The starting design is a nanobody (VHH) directed at Binding partner of ACD11 1, a protein of flowering plants.

Target sequence, possibly a single domain: MSVTTVKVSNVSLSAPEQHVEGYFSFSGEIEYVEMRSGDESSKIAYVTFKDSQGADNALLLSDAKIDGQSVVIAAATDYQLPPAASDPQESAGGSRSALQKVFSKRLQRKQEILA

Starting nanobody: QVQLVESGGGLVQAGGSLTLSCVASGRTDSLNIMGWFRQAPGKEREFVAAILLSAPITNYADSVKGRFTISRDDAKNTVYLQMNSLKPEETAVYYCAAMESELWRPSEDSFDYWGQGTQVTVSS

Structure prediction before any mutation:
């Protein structure tokens, strides 16, 4: 059974979806990110990769931190993509959205990331 | 800050192999990703390969998967690009690059530090 989704626990309440996506994009091409409530002080992210290699890579990340907060990464063997998210057109839109939102200001991006 | 120095470029026949090296010096403990870009004459600089410095994870452009291998030697602050089965269209200046951000995009705008480049020429 090939796992393509990881569950990311203890995500900062202030961390936007885009920072989760950016953090995991090195591991593999992302098909979908779903944010859910965690406990009162954190969120959960389900990150679905286009193939199991992305999930396998993500599981190799140790001491992972997003926005300075340590997160826990685990295989999500029982996760099901929402029906709309499995649409290839929405996956393409997600990639375009990440380009548009987080990194559209080329000159400012390095300053925002470095700060 | 951080200095990157490439070496290993040269002339090689099509189908041949070449290994590039990049030595990082300075404040290297702030780096999260190192990688390689290349720029052919008249073209934009394009992503080739990158390696995460905190885990054994690599990322490759589709055009080089299976032929190129990126690796690192942490003791020497050195990253290597092994290039096999080289094609004439891979003639370019190859640049080592490094970034401090953990937010990945395979775009030159995401990389903070750059080497001077090393020429790779693949003869047909």
């Amino acid at each position: 059974m090939s796992v393509t989704t990881v569950k990311v626990s203890n995500v900062s309440l202030s961390a936007p979806e885009q920072h989760v996506e950016g953090y995991f994009s090195f591991s593999g091409e992302i098909e979908y990110v779903e944010m859910r409530s965690g406990d009162e002080s954190s969120k959960i992210a389900y990150v679905t990769f286009k193939d199991s290699q992305g999930a396998d890579n993500a599981l190799l990340l140790s001491d992972a931190k997003i926005d300075g907060q340590s997160v826990v990464i685990a295989a999500a063997t029982d996760y099901q993509l929402p029906p709309a998210a499995s649409d290839p057109q929405e996956s393409a839109g997600g990639s375009r959205s990440a380009l548009q939102k987080v990194f559209s200001k080329r000159l400012q991006r390095k300053q925002e990331i470095l700060a | 800050q951080v200095q990157l120095v490439e070496s290993g470029g040269g002339l090689v026949q099509a189908g041949g192999s070449l290994t590039l090296s990049c030595v990082a010096s300075g404040r290297t403990d702030s780096l999260n990703i190192m990688g390689w870009f290349r720029q052919a004459p008249g073209k934009e600089r394009e992503f080739v390969a990158a390696i995460l410095l905190s885990a054994p994870i690599t990322n490759y452009a589709d055009s080089v998967k299976g032929r190129f291998t990126i690796s690192r030697d942490d003791a020497k602050n050195t990253v290597y690009l092994q290039m096999n089965s080289l094609k004439p269209e891979e003639t370019a200046v190859y640049y080592c690059a490094a970034m401090e951000s953990e937010l990945w995009r395979p775009s030159e705008d995401s990389f903070d530090y750059w080497g001077q480049g090393t020429q790779v020429t693949v003869s047909s």

All structures and binding effects here are computed estimates that only experiments could confirm. Residues are numbered sequentially along each chain, not by an antibody scheme.

The nanobody's three binding loops converge on target F26, an aromatic residue in a helix. Around it sit binder I33 from CDR1, A50, L52, I57 and N59 from CDR2, and W104 from CDR3. CDR2 also reaches target N57, L60 and L61, while CDR3 covers target H19, G22, Y23 and S25. Every mutation is in the binder, and each mutant is built on and compared with the reference, the best design so far.

Problem: Binder I57 rests against target F26, N57, L60 and L61. In CDR3, E102 leans on target Y23, and D112 has no lasting contact. How does I57V/E102G/D112S fare?

Solution: It is predicted to bind much worse, with no reliable placement on the target. Valine shortens a well-surrounded side chain and glycine removes another, so lost packing is plausible, but the mutations cannot be judged separately.

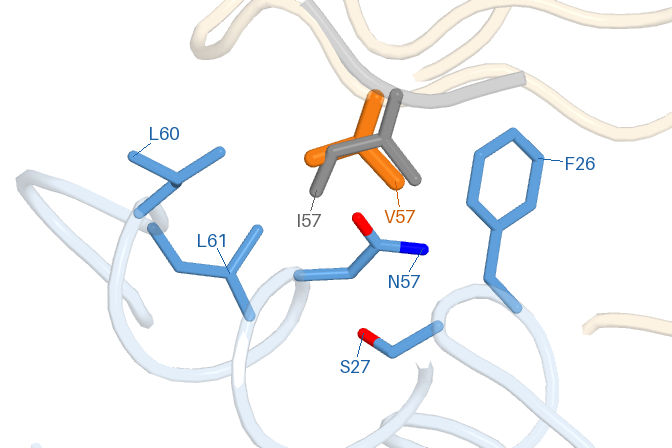
I57V beside target F26, N57, L60 and L61, with the old side chain gray, the new one orange and target residues blue. Each close-up shows one of several predicted models, with close polar atoms joined by dashes; the discussion ignores those that don't recur across predictions.

Problem: Binder I33 and L52 both touch target F26, while L103 in CDR3 lies on target H19 and G22. What does I33V/L52M/L103F do?

Solution: The calculation favors it, and it becomes the reference. V33 stays on target F26, M52 adds target L61, and F103 adds target Y23. Binder E102 gains a hydrogen bond to the backbone of target D67, although this brings two negative charges close. Flexible methionine and the broad phenyl ring may cover the hydrophobic surface more fully, but the credit belongs to the set.

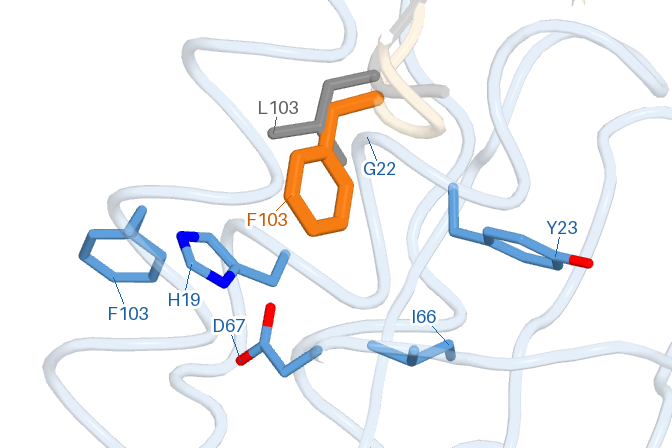
L103F with target H19, G22, Y23, I66 and D67.

Problem: Binder M52 and I57 share target F26 and L61, and E102 meets target Y23 and D67. What follows from M52A/I57V/E102I?

Solution: This mutant is strongly disfavored by the calculation, and its position is uncertain. Trimming both CDR2 side chains could leave a gap over the hydrophobic patch, and isoleucine lacks glutamate's polar end.

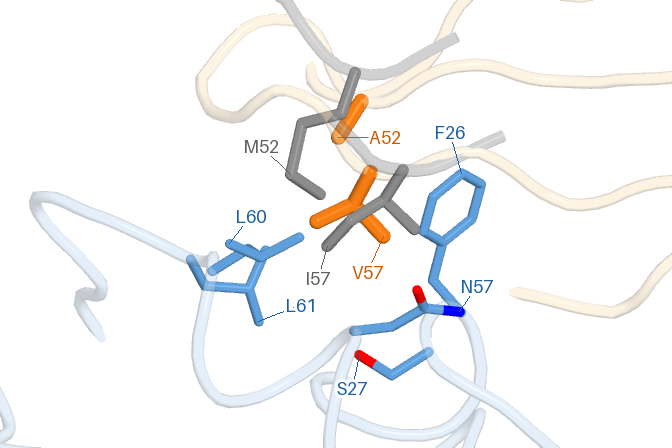
I57V and M52A near target F26, N57, L60 and L61.

Problem: Binder I57 spans target F26 and the patch around target L60. What happens with I57P alone?

Solution: Predicted binding is much worse, and no dependable complex emerges. Position 57 therefore matters by itself. Proline probably fails to reproduce isoleucine's shape, and it also constrains the backbone.

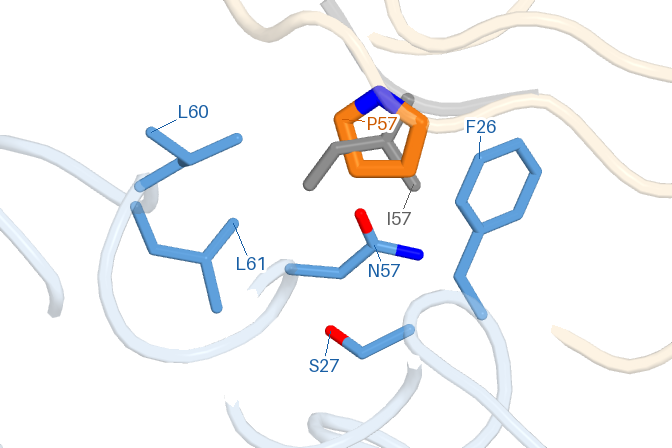
I57P laid onto the reference pose, with target F26, N57, L60 and L61.

Problem: In CDR2, I51 grazes target F26, I57 presses against it, and N59 both touches it and hydrogen-bonds to its backbone. How does I51P/I57V/N59D compare?

Solution: The calculation strongly disfavors it and cannot settle on a pose. Aspartate lacks asparagine's amide hydrogen-bond donor, proline may distort the start of the loop, and valine has less reach. Any of these could contribute.

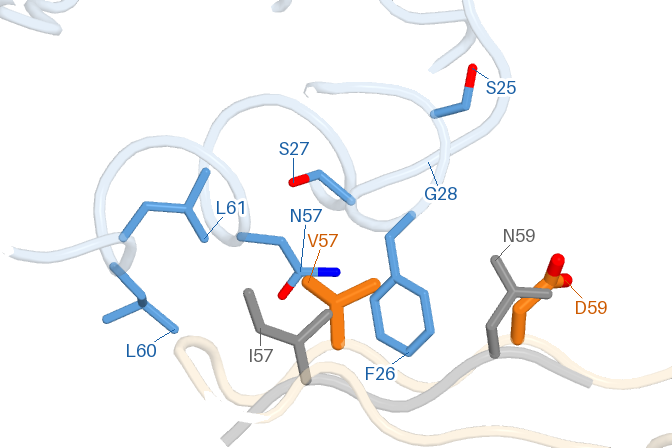
I57V and N59D on the reference pose, near target S25, F26, N57 and L61.

Problem: Does N59P alone, replacing the binder's amide at the backbone of target F26, change the prediction?

Solution: Yes, the mutant is predicted to bind far worse, with no well-defined interface. Proline cannot donate a hydrogen bond, though its effect on the binder's own backbone may matter as much.

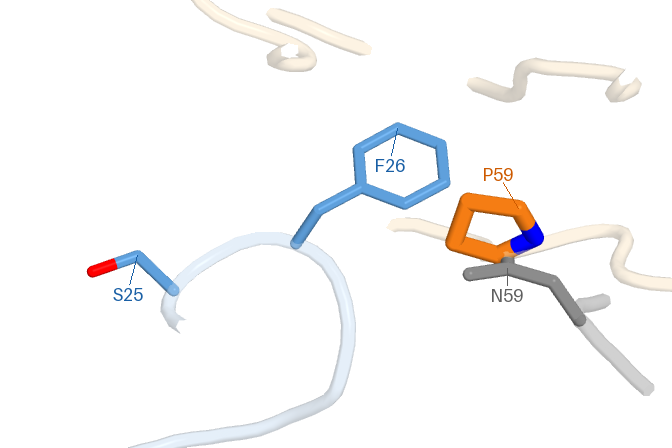
N59P beside target S25 and F26.

Problem: Binder W104 covers target S25 and F26 and forms a backbone-to-backbone hydrogen bond with target G22. I57 also meets target F26, and E102 meets target Y23 and D67. What about I57L/E102V/W104V?

Solution: It is heavily disfavored by the calculation, leaving no trustworthy contacts to read. Leucine keeps isoleucine's size but branches differently, and both valines remove bulk, so the fit may suffer in both loops.

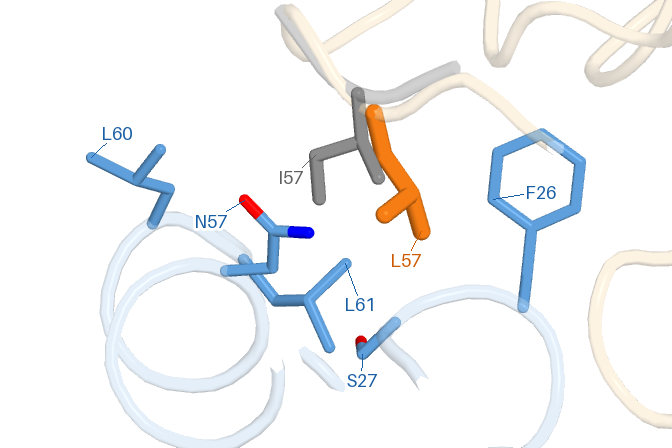
I57L placed on the reference pose among target F26, N57, L60 and L61.

Problem: What does W104V do by itself, where the binder's tryptophan meets target G22, S25 and F26?

Solution: The mutant is predicted to bind worse. The nanobody shifts, V104 only brushes those residues, and binder E102 loses target Y23 and D67. New contacts do not compensate: a backbone hydrogen bond links binder T58 with target N57, binder K65 forms a salt bridge with target D51, and binder P106 settles on target F26. The large indole ring appears to hold CDR3 in place along the helix.

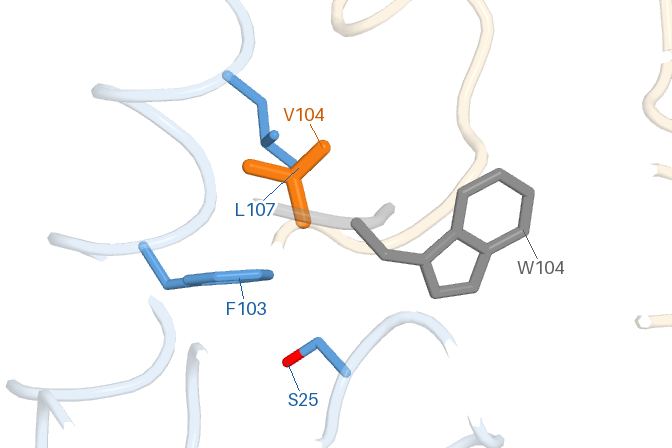
W104V with the earlier binder laid onto the new pose, near target S25, F103 and L107.

Problem: Binder M52 touches target F26 and L61, E102 touches target Y23 and D67, and F103 spans target H19, G22 and Y23. Where does M52A/E102I/F103Y stand?

Solution: Much worse binding is predicted, without a clear pose. Alanine gives up methionine's reach, isoleucine removes a polar group, and tyrosine adds a hydroxyl that needs room and a partner. Their individual effects are unresolved.

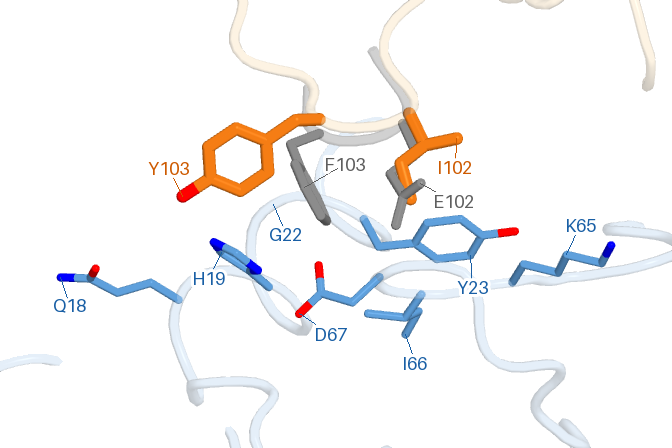
F103Y and E102I on the reference pose, with target H19, G22, Y23 and D67.

Problem: The same binder positions, facing target F26, L61, D67 and the helix around Y23, now receive M52L/E102F/F103Y. What is the result?

Solution: The calculation disfavors it sharply and finds no convincing arrangement. Leucine at 52 is compatible with the starting interface, so suspicion falls more on the neighboring aromatic replacements in CDR3, without singling out either.

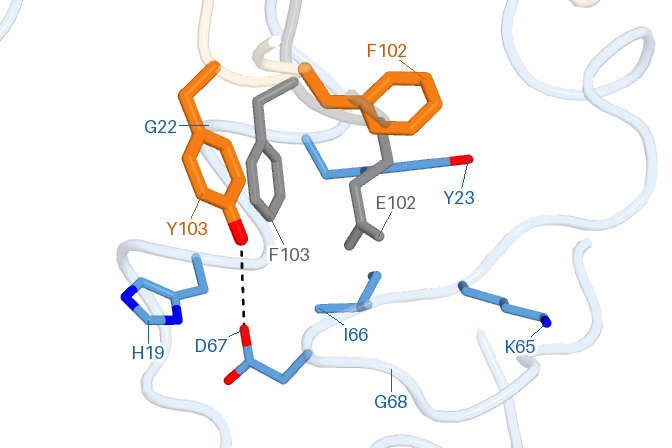
F103Y and E102F near target H19, G22, Y23 and D67.

Problem: Binder A55 in CDR2 skims target L60, M52 lies on target F26 and L61, and E102 adjoins target Y23 and D67. How does M52E/A55W/E102Y perform?

Solution: It is predicted to bind far worse, and its placement is unresolved. A charge against phenylalanine and leucine is likely costly because it sheds water without gaining a partner. The two large rings may also crowd the interface.

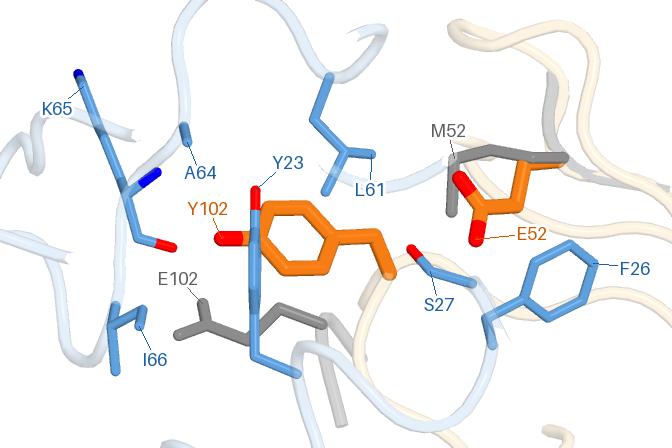
E102Y and M52E on the reference pose, with target Y23, F26, L61 and I66.

Problem: Binder S110 lies in CDR3 and makes no persistent contact with the target. What comes of S110G?

Solution: It is strongly favored by the calculation and becomes the reference, retaining I33V/L52M/L103F. G110 makes no persistent contact either, so contacts do not explain the gain. Glycine allows backbone angles that serine resists, which might help CDR3 adopt its binding shape.

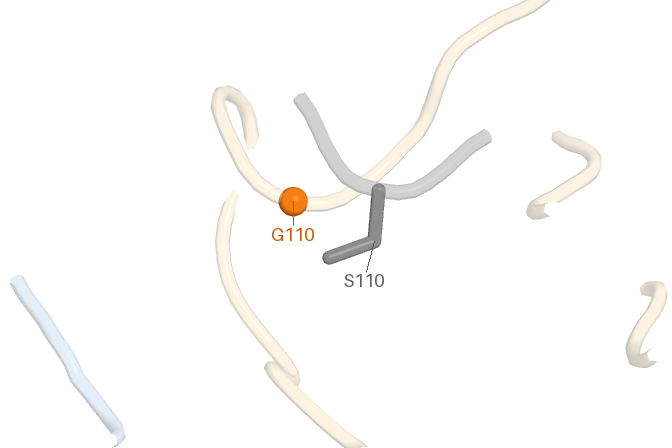
S110G, with no target residue close enough to be drawn.

Problem: Binder F103 lies across target H19, G22 and Y23. How does F103I compare with the new reference?

Solution: Predicted binding is worse. I103 keeps target H19 and G22 but loses Y23, matching the contacts of the original leucine. This suggests that the ring supplies reach that branched aliphatic side chains lack.

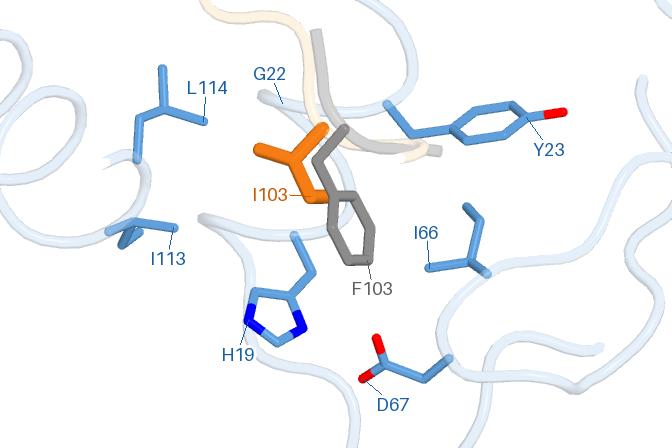
F103I with target H19, G22, Y23, I66 and D67.

Problem: Binder T58 in CDR2 makes only glancing contact with target F26 and N57. What is the effect of T58A?

Solution: The mutant is predicted to bind about equally well, and the reference keeps T58. A58 still grazes target F26. Threonine's hydroxyl and branching seem to add little, despite lying between two sensitive positions.

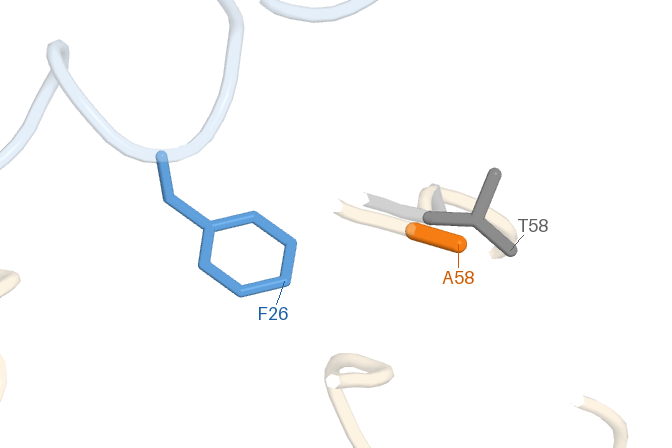
T58A beside target F26.

Problem: Binder N59 sits against target F26 and hydrogen-bonds to its backbone. What does the calculation make of N59H?

Solution: It strongly disfavors the mutation and gives no reliable pose. Histidine can form hydrogen bonds, but its ring is bulkier and positions its nitrogens differently. Together with N59P, this points to a need for asparagine's particular size and geometry.

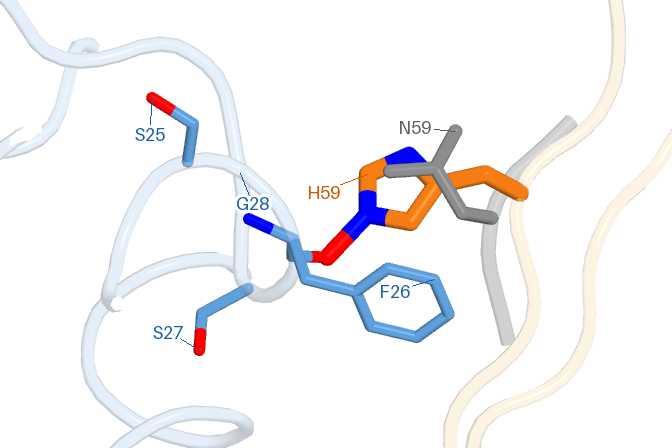
N59H near target S25, F26, S27 and G28.

Problem: Binder P56 in CDR2 lightly touches target L60. How does P56K turn out?

Solution: It is predicted to bind much worse. K56 finds no stable partner on the target, but losing so faint a contact hardly explains the drop. Proline's rigidity may shape the loop that presents binder I57.

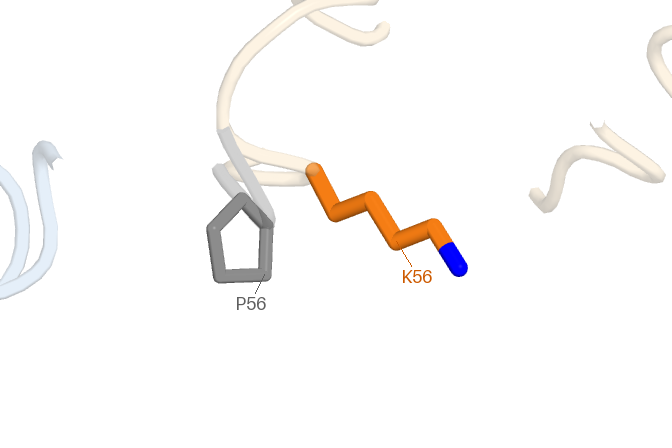
P56K with the earlier binder laid onto the new pose and no target residue near enough to draw.

Problem: Binder V33 and I57 both contact target F26, while R105 in CDR3 just reaches target L114. What happens with V33P/I57M/R105K?

Solution: The combination is heavily disfavored by the calculation, and the complex is poorly defined. Proline may bend CDR1, methionine may fit less snugly than isoleucine, and lysine keeps arginine's charge without its flat hydrogen-bonding group. No single cause is isolated.

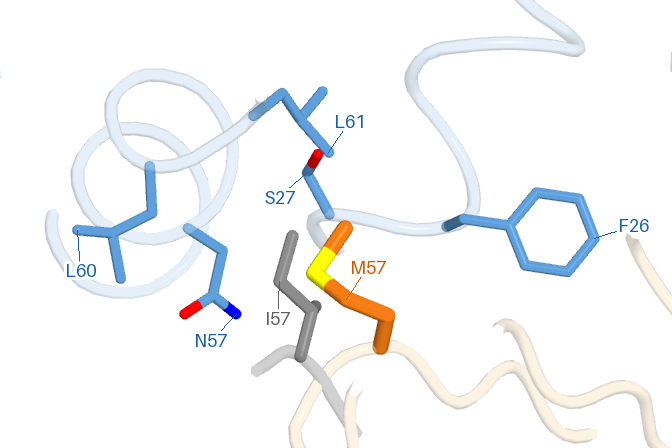
I57M among target F26, N57, L60 and L61.

Problem: What does R105G do alone, at the binder's light contact with target L114?

Solution: Far worse binding is predicted, with no settled pose. The contact seems too slight to account for this. Arginine may support CDR3 internally, or glycine may loosen the backbone beside binder W104.

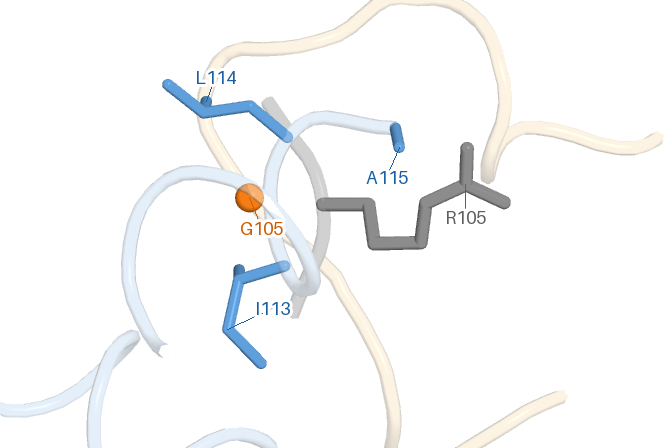
R105G on the reference pose, near target I113, L114 and A115.

Problem: Binder I57 and W104 flank target F26, and E102 meets target Y23 and D67. How does I57T/E102F/W104L fare?

Solution: The calculation strongly disfavors it and cannot place it reliably. Threonine brings a hydroxyl to a largely hydrophobic patch, phenylalanine removes a polar group, and leucine covers less surface than tryptophan. All are plausible contributors.

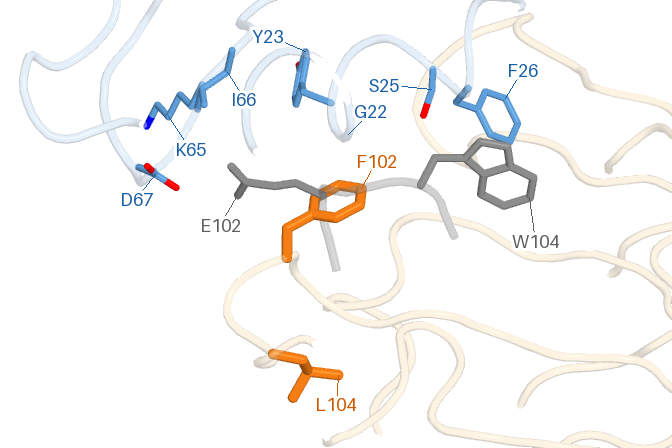
E102F and W104L on the reference pose, with target G22, Y23, S25, F26 and D67.

The best design overall is I33V/L52M/L103F/S110G, which is predicted to bind much better than the start and has a confidently modelled interface.

Final nanobody: QVQLVESGGGLVQAGGSLTLSCVASGRTDSLNVMGWFRQAPGKEREFVAAIMLSAPITNYADSVKGRFTISRDDAKNTVYLQMNSLKPEETAVYYCAAMESEFWRPSEDGFDYWGQGTQVTVSS

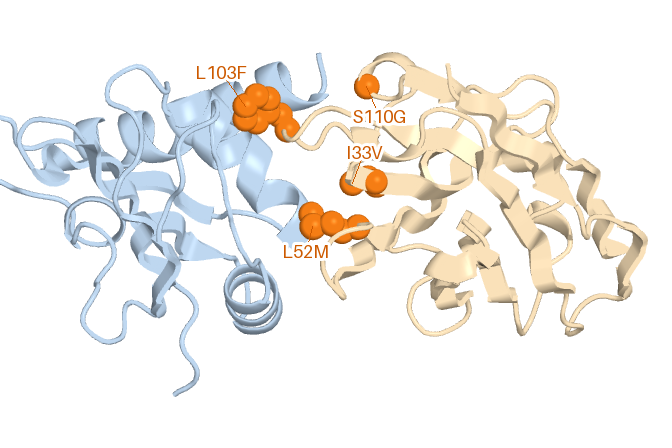
The whole final complex, with the target pale blue, the binder pale orange and side chains that differ from the start as orange spheres.

The predictions favor a binder that encloses target F26 in closely fitted, mostly hydrophobic side chains. Binder V33, A50, M52 and I57 provide them, with M52, A55 and I57 also covering target L61. Asparagine is preferred at binder 59, where it hydrogen-bonds to the target backbone. Along the target helix from H19 to F26, large aromatics are favored: phenylalanine at binder 103 to reach target Y23, and tryptophan at 104, apparently to hold the pose. Binder E102 is worth keeping despite the nearby charge of target D67, since every mutant replacing it is disfavored, although none changes it alone.

The predictions also favor binder P56, R105 and G110, probably for loop shape, while position 58 tolerates alanine. They argue against proline at 57 or 59, histidine at 59, smaller aliphatic residues at 103 or 104 and, on the weaker evidence of combined mutations, other replacements at 57 or a small or charged residue at 52. A position with little target contact should not be assumed free to change: glycine is strongly favored at binder 110 and strongly disfavored at 105.